# Redesigning an antibody against a DUF488 domain-containing protein

The target was a DUF488 domain-containing protein: MIYTSYFAKLKELEKHNIIPISICGKTPDWYKGLQYKKLAPKYGFFMEWKKNHDNDYYIERFKVEVLDVLDATTVIKELNYLVPNVNGKDIALICYEKPSDFCHRYLVAEWLNQNGFQCEEWRRK

The starting antibody Fv, numbered sequentially along each chain, was: VH: EVQLVQSGAEVKKPGSSVKVSCKASGGTFRSSAISWVRQAPGQGLEWMGVITVYYGRTDYAQKFQGRVTITADESTSTAYMELSSLRSEDTAVYYCARRKRGGTFAYIVYWGQGTLVTVSS VL: NFMLTQPHSVSESPGKTVTISCTRSSGDIEYYGVQWYQQRPGSAPTTVIYRNDERPSGVPDRFSGSIDSSSNSASLTISGLKTEDEADYYCQSGELLKRIIVFGGGTKLTVL

Folding the sequences together gives this model.
């Protein structure tokens, strides 16, 4: 299973044997886990978004500059390669923003689902 | 205060076209997204498409692709929806709707008063 | 594409509380977000909830929105029900990459 989550949930993910993989361009200094930067926003449009506060701008640029140049099957293979003994293991693609905030992990989740790969936000039960 | 004022009711013949206007006041028109939504008599709301004004980008519901054209004129702060090859089932009230500032196009908050378009022979 | 399912009708007495549900068939409803619209007969829709639980200016706090992630559903709750609340209520959600908007079929609220 492929989840999305955020850095504040790392301890809970580890408790449930869900392997975190950062999709951010830059991680917190204390983070020592796995990273997959091909799914990170590009610096240029990210900095413009910080100025204009336009989420529709961000969505368009992320689609064109990040998602459209990738193949979802290839991305899944690369994510699985990062995780030792991945068969039957769950992973979580993580970024900074809590669920109430806009975040590129939701665009990645939508993209994966469109390409036949189940992906949803991890929620503690 | 954001307001959306639409053009008046129209009666059209099958096969013709209609162009409905939506004049926006309040807020910044350039930074807005304007959706068009219709409602046939006794029916629910049906999304037709959206224009993101800054980019001039349009996205249409598949049902209307090829028949609908959505445009915007920044100098008059006015959005337009044109529907071609009209049929009797296109009889509906047509609404323009505007997103919340800082949200996505899907966060509609402001609605126009509606424009009745009647298609009859 | 996904669907939004609402009950066709609900009814309740003045002063009581009513809840109208909206279930999304696929994709996490909380992330895509849910808007709620009120439409009185002969009038344009008005937004009563956007982004799951936020009220536009001028909407009374007796209107509230919530999410139940386990059933992938949203709810509009109207407390202190008034006869003026008699209307059709629509939920709406979308997809960000496909850039589509989908409305639920609508729920007729009768206040008896």
């Amino acid at each position: 299973m492929i989840y999305t989550s955020y850095f504040a949930k790392l301890k809970e993910l580890e408790k449930h044997n869900i392997i975190p993989i950062s999709i951010c361009g830059k991680t917190p200094d204390w983070y020592k886990g796995l990273q997959y930067k091909k799914l990170a926003p590009k610096y240029g449009f990210f900095m413009e978004w910080k100025k204009n506060h336009d989420n529709d701008y961000y969505i368009e640029r992320f689609k064109v500059e990040v998602l459209d140049v990738l193949d979802a099957t290839t991305v899944i293979k690369e994510l699985n390669y990062l995780v030792p003994n991945v068969n039957g293991k769950d992973i979580a693609l993580i970024c900074y923003e809590k669920p109430s905030d806009f975040c590129h992990r939701y665009l990645v989740a939508e993209w994966l689902n469109q390409n036949g790969f189940q992906c949803e936000e991890w929620r503690r039960k | 205060e954001v307001q959306l004022v639409q053009s008046g009711a129209e009666v059209k013949k099958p096969g013709s076209s209609v162009k409905v206007s939506c004049k926006a006041s309040g807020g910044t028109f350039r930074s807005s997204a304007i959706s068009w939504v219709r409602q046939a008599p006794g029916q629910g709301l049906e999304w037709m498409g959206v224009i993101t004004v800054y980019y001039g980008r349009t996205d249409y519901a598949q049902k209307f692709q090829g028949r609908v054209t959505i445009t915007a004129d920044e100098s008059t702060s006015t959005a337009y929806m044109e529907l071609s090859s009209l049929r009797s089932e296109d009889t509906a009230v047509y609404y323009c709707a505007r997103r919340k500032r800082g949200g996505t196009f899907a966060y509609i908050v402001y609605w126009g008063q509606g424009t009745l378009v009647t298609v009859s022979s | 594409n996904f669907m939004l399912t609402q009950p066709h009708s609900v009814s309740e007495s003045p002063g009581k509380t009513v809840t109208i549900s909206c279930t999304r068939s696929s994709g996490d409803i909380e992330y895509y977000g849910v808007q709620w619209y009120q439409q009185r007969p002969g009038s344009a829709p008005t937004t009563v909830i956007y982004r799951n639980d936020e009220r536009p200016s001028g909407v009374p706090d007796r209107f509230s929105g919530s999410i139940d992630s386990s059933s992938n559903s949203a709810s509009l709750t109207i407390s202190g029900l008034k006869t003026e609340d008699e209307a059709d209520y629509y939920c709406q959600s979308g997809e960000l990459l496909k850039r589509i908007i989908v409305f639920g079929g609508g729920t007729k609220l009768t206040v008896l």

Every structure and binding effect described here was predicted by computation, and none was measured.

## Candidate 1

Heavy-chain G103A with light-chain Y31W and L97R was predicted to impair binding greatly. The model found no reliable bound arrangement. Light-chain L97 had nestled among target K63, L67, L107, E110 and W111, a partly oily site that may suit arginine poorly, though any of the substitutions could have contributed.

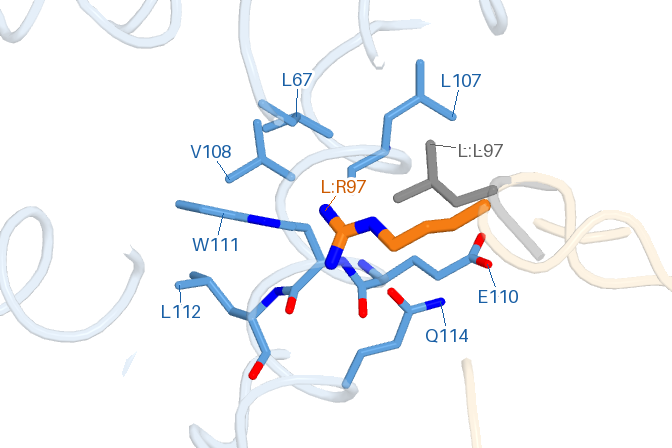
Light-chain L97R is overlaid on the earlier pose near target L67, L107 and W111, with the old side chain gray, the new one orange and target residues blue. Here and below, any dashes link polar atoms that lie close in one sampled model; some don't hold up in repeat predictions, and the text doesn't count them.

## Candidate 2

With heavy-chain F105L and light-chain L96V, L97V and R99L, predicted binding was sharply reduced. Again the antibody could not be placed reliably. The shorter valines may have fallen short of target I59, L67 and L107, while leucine could not reproduce the salt bridge from light-chain R99 to target D56.

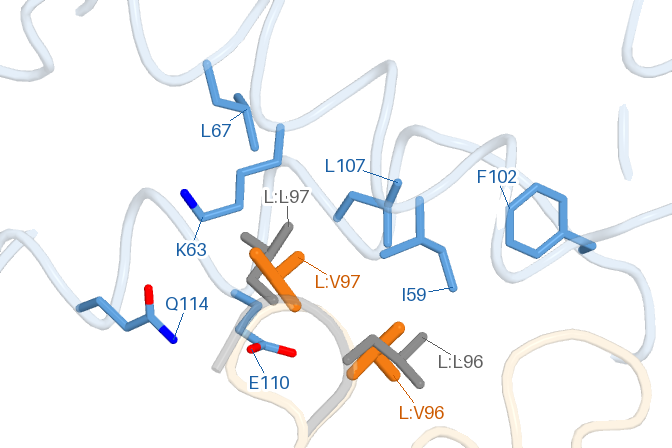
Light-chain L96V and L97V appear with target I59, L67, L107 and E110.

## Candidate 3

Heavy-chain T52I and light-chain D28S made the antibody more likely to bind, by the model, and this became the baseline. Isoleucine rested against target D56, where threonine had made no lasting contact. Serine gave up a salt bridge to target R123, but added packing, including heavy-chain Y54 against target Y57, may have outweighed that loss.

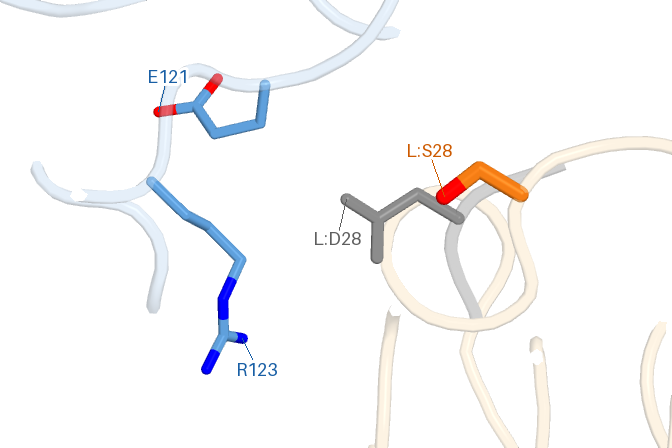
Light-chain D28S is shown beside target E121 and R123.

## Candidate 4

Light-chain L96I alone was predicted to impair binding. Isoleucine kept leucine's contacts with target I59, L107 and E110, but light-chain L97 lost touch with target K63, and light-chain R99 lost a hydrogen bond to the target D56 backbone. Branching closer to the main chain may have nudged the whole loop.

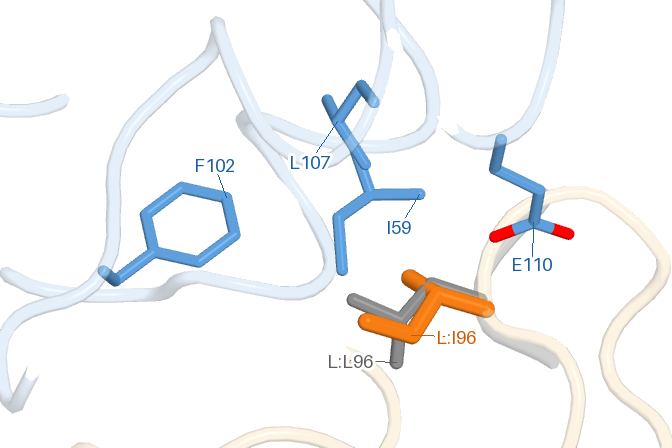
Light-chain L96I sits among target I59, F102, L107 and E110.

## Candidate 5

Predicted binding was improved by heavy-chain Y54R, Y55F, R99K and G103E, which all entered the baseline. In CDR-H2, arginine kept the contact with target Y57 and added a salt bridge to target D54, a plausible benefit on this acidic surface. Phenylalanine still lay against target Y57 and E60, and lysine still paired with target D54 and D56. Glutamate only grazed the target, losing glycine's backbone hydrogen bond to target N55.

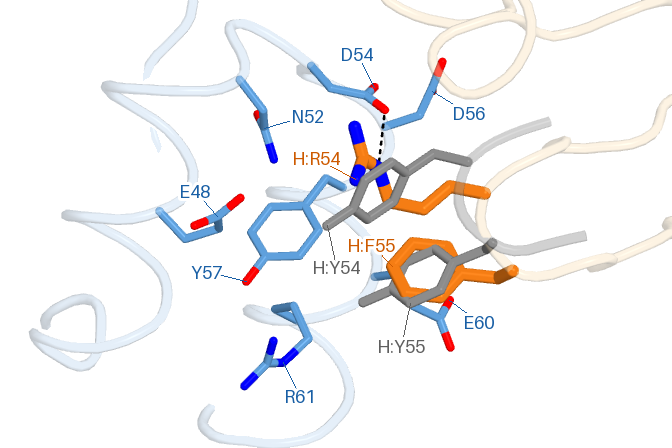
Heavy-chain Y54R and Y55F appear with target D54, Y57 and E60.

## Candidate 6

Heavy-chain F55Y and K99S with light-chain Y31F left the antibody less likely to bind, by the model. Serine removed lysine's salt bridges to target D54 and D56, perhaps the main cost. However, the new tyrosine also lost contact with target E60, and phenylalanine lacked the hydroxyl that had bonded to the backbone of target Y106 and L107.

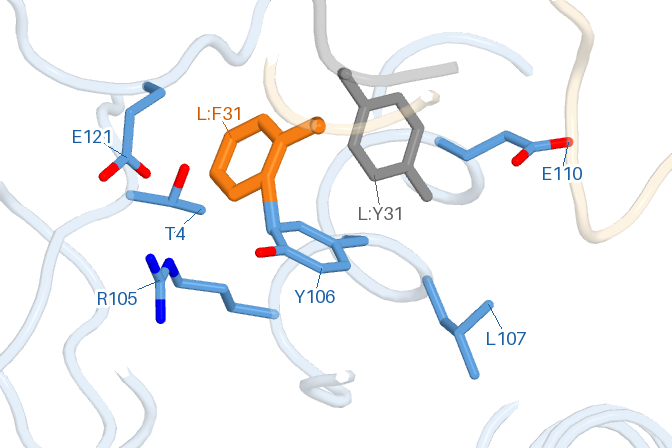
Light-chain Y31F is drawn near target Y106, L107 and E121.

## Candidate 7

Light-chain Y31N, E54K and E95L were predicted to improve binding and joined the baseline. In CDR-L3, leucine replaced a glutamate lying close to target E110, probably exchanging charge repulsion for useful packing. Light-chain Y32 also gained a hydrogen bond to that target residue. Asparagine settled against target Y106 and E121, while light-chain position 54 had no persistent contact before or after.

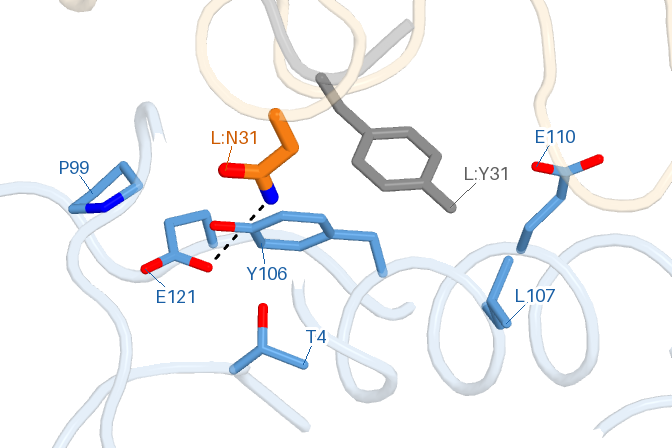
Light-chain Y31N is shown with target P99, Y106 and E121.

## Candidate 8

After heavy-chain A33M and light-chain L95Y, predicted binding was greatly reduced. Locally, little changed: methionine only brushed target D56, and tyrosine still met target E110. The extra bulk may have shifted the interface, since heavy-chain I52, R54 and K99 lost contacts with target D56, Y57 and D54, respectively.

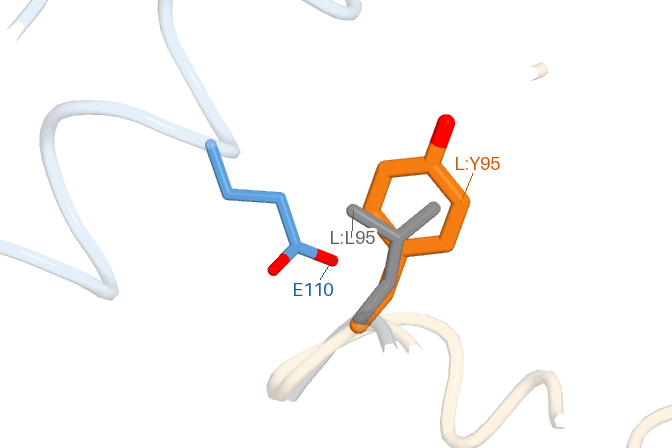
Light-chain L95Y appears beside target E110.

## Candidate 9

Light-chain S28K, Y32V, L97K and R99K made the antibody far less likely to bind, by the model. No dependable complex emerged, so explanations were tentative. Valine could not preserve tyrosine's hydrogen bond to target E110, and light-chain K97 would have brought charge to where leucine had touched target L67 and W111.

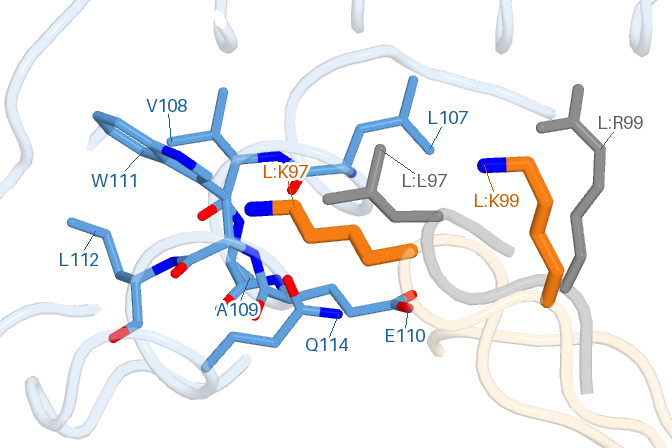
Light-chain L97K and R99K are overlaid on the earlier pose with target L107, E110 and W111.

## Candidate 10

Heavy-chain G102H with light-chain L97R was predicted to impair binding severely. Yet histidine gained contacts with target H53, and arginine formed a salt bridge to target D68 and a hydrogen bond to target Q114. Leucine's contact with target L67 disappeared, suggesting that new polar bonds may not repay the loss of a hydrophobic fit.

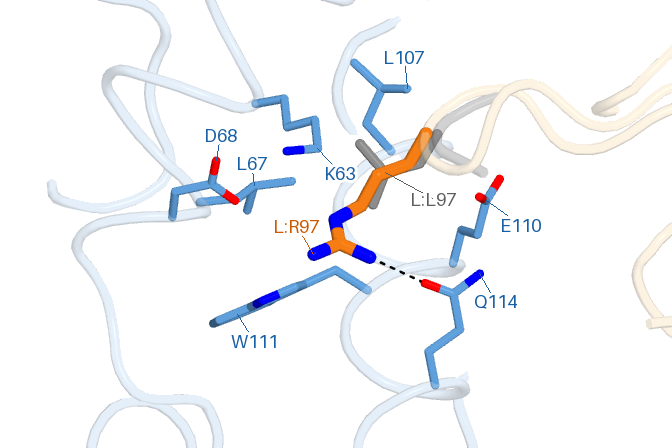
Light-chain L97R sits among target L67, D68, W111 and Q114.

## Candidate 11

With heavy-chain R54I and light-chain L95D, predicted binding was much reduced. Isoleucine gave up arginine's salt bridge to target D54 and its contact with target Y57. Aspartate put negative charge back beside target E110, which lost its hydrogen bond from light-chain Y32. Both substitutions plausibly worsened the charge match.

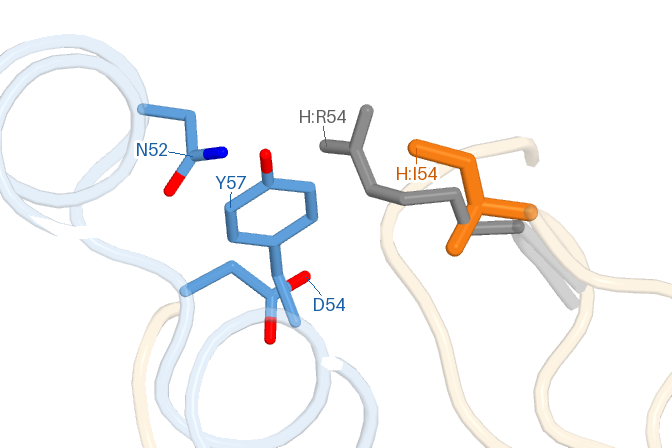
Heavy-chain R54I is drawn with target N52, D54 and Y57.

## Candidate 12

Heavy-chain I52T and Y107S with light-chain S28D and N31Y left predicted binding essentially unchanged, and the baseline stayed. Threonine loosened the contact with target D56, while aspartate restored the salt bridge to target R123. Tyrosine still touched target Y106, and heavy-chain position 107 remained without a stable contact. Gains and losses may have balanced.

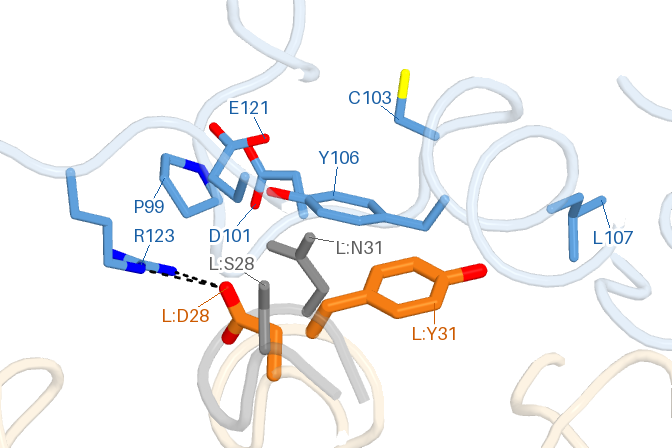
Light-chain N31Y and S28D appear near target Y106, E121 and R123.

## Candidate 13

Heavy-chain I52H plus light-chain E30L, R51H and R99H gave an antibody much less likely to bind, by the model. The light-chain substitutions removed salt bridges to target R123, D101 and E60, respectively. Every replacement still touched the target, and the heavy-chain histidine hydrogen-bonded to target D56, but these largely neutral groups apparently could not compensate.

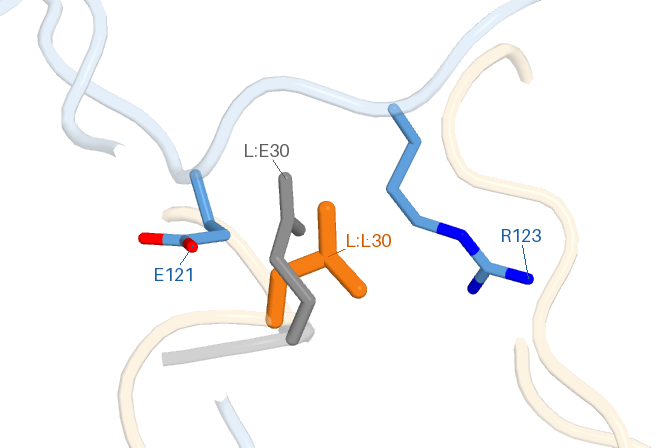
Light-chain E30L is shown near target E121 and R123, with the old binder overlaid on the new pose.

## Candidate 14

Predicted binding was strongly reduced by heavy-chain F55Y and R57Y with light-chain L95I. Target E60 lost both phenylalanine's contact and arginine's salt bridge, for which the neutral heavy-chain Y57 was probably a poor replacement. Isoleucine stayed against target E110, but that residue's hydrogen bond from light-chain Y32 vanished.

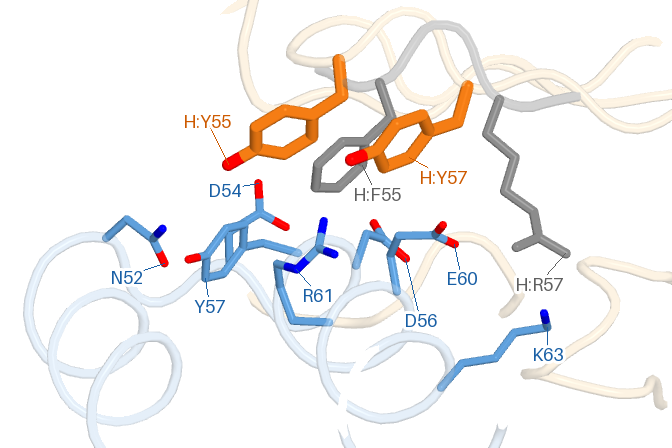
Heavy-chain F55Y and R57Y appear with target Y57, E60 and K63.

## Candidate 15

Light-chain S28T alone was predicted to improve binding, giving a new baseline. In CDR-L1, threonine preserved serine's hydrogen bond to the target E121 backbone and also pressed against that residue. Light-chain N31 gained a hydrogen bond to the target P99 backbone. The added methyl group seemingly tightened the fit without sacrificing the hydroxyl.

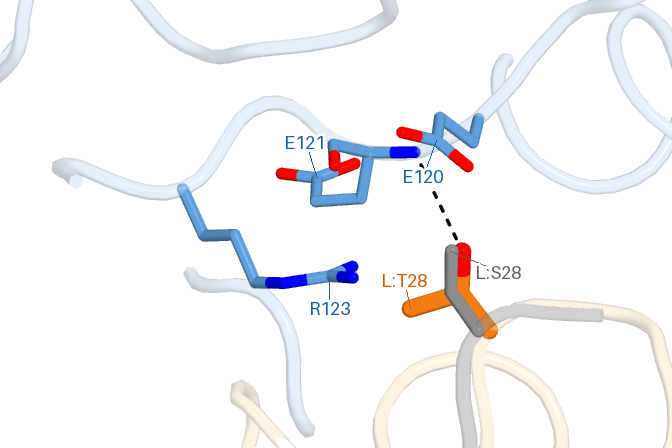
Light-chain S28T sits beside target E120, E121 and R123.

## Candidate 16

Heavy-chain R57H and T104K with light-chain T28R and L96M were predicted to impair binding greatly. Histidine lost the salt bridge to target E60, and both lysine and methionine abandoned target I59. Arginine paired with target E120 but approached the like charge of target R123. Together, these costs probably outweighed the new contacts.

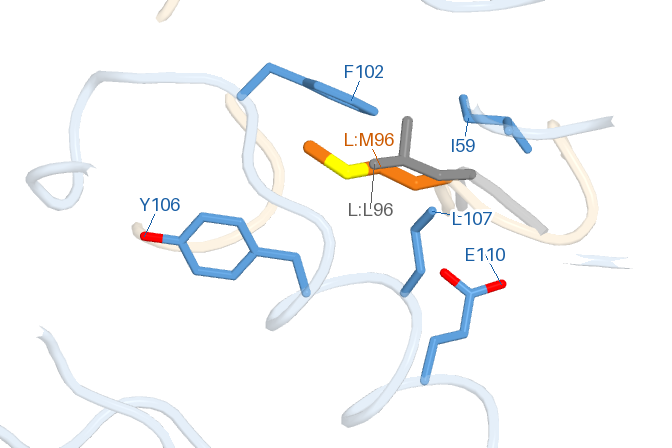
Light-chain L96M is drawn among target I59, F102, Y106 and L107.

## Candidate 17

Heavy-chain E103L and T104S made the antibody less likely to bind, by the model. Leucine, like glutamate, only skimmed target N55 and D56. Serine lost threonine's packing against target I59 and F102, making the missing methyl group the likelier cause, although light-chain N31 also lost contacts with target P99 and E121.

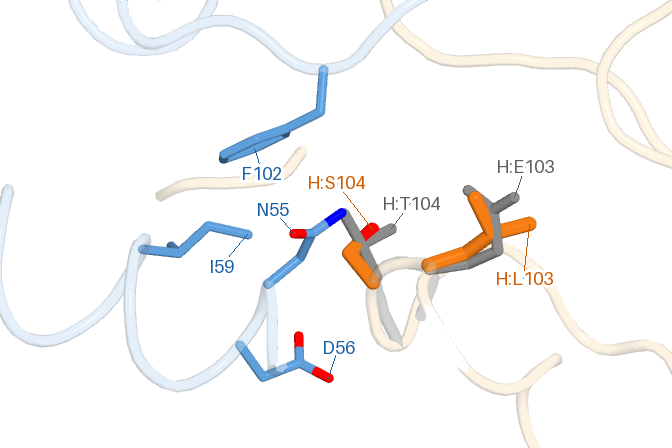
Heavy-chain T104S and E103L appear with target N55, D56, I59 and F102.

## The final design

Candidate 15 was the best overall, far more likely to bind than the start, by the model. It carried heavy-chain T52I, Y54R, Y55F, R99K and G103E, and light-chain D28T, Y31N, E54K and E95L.

Its sequence was: VH: EVQLVQSGAEVKKPGSSVKVSCKASGGTFRSSAISWVRQAPGQGLEWMGVIIVRFGRTDYAQKFQGRVTITADESTSTAYMELSSLRSEDTAVYYCARKKRGETFAYIVYWGQGTLVTVSS VL: NFMLTQPHSVSESPGKTVTISCTRSSGTIENYGVQWYQQRPGSAPTTVIYRNDKRPSGVPDRFSGSIDSSSNSASLTISGLKTEDEADYYCQSGLLLKRIIVFGGGTKLTVL

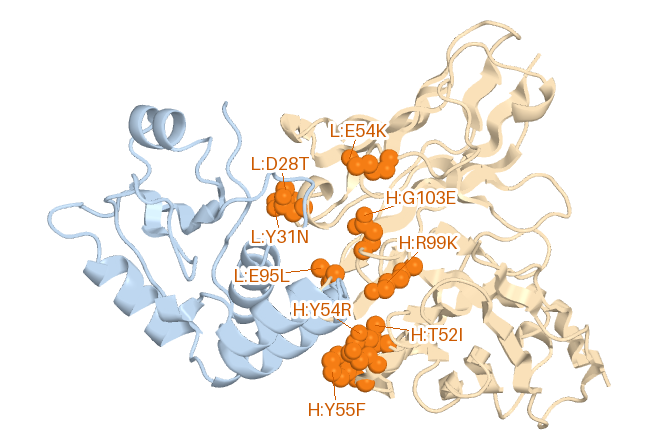
The final complex shows the target in pale blue and the binder in pale orange, with side chains that differ from the start as orange spheres.

## What this target wanted from a binder

The predictions favored positive charge facing target D54, D56 and E60, supplied by heavy-chain R54, R57 and K99 and light-chain R99, with light-chain R51 opposite target D101. Heavy-chain I52, F55, T104 and F105 provided the surrounding packing.

They also favored leucines at light-chain positions 95 to 97: L95 beside target E110, L96 against target I59 and L107, and L97 reaching target L67 and W111. That loop's backbone and light-chain Y32 hydrogen-bonded to target E110. At light-chain position 28, threonine offered target E121 both a hydrogen bond and packing.

Only light-chain S28T and L96I were tested alone, so the other preferences were inferred from combinations. The predictions argued against acidic side chains near target E110, charge at light-chain position 97, reshaping those leucines, and trading away the salt bridges to the target's acidic patch.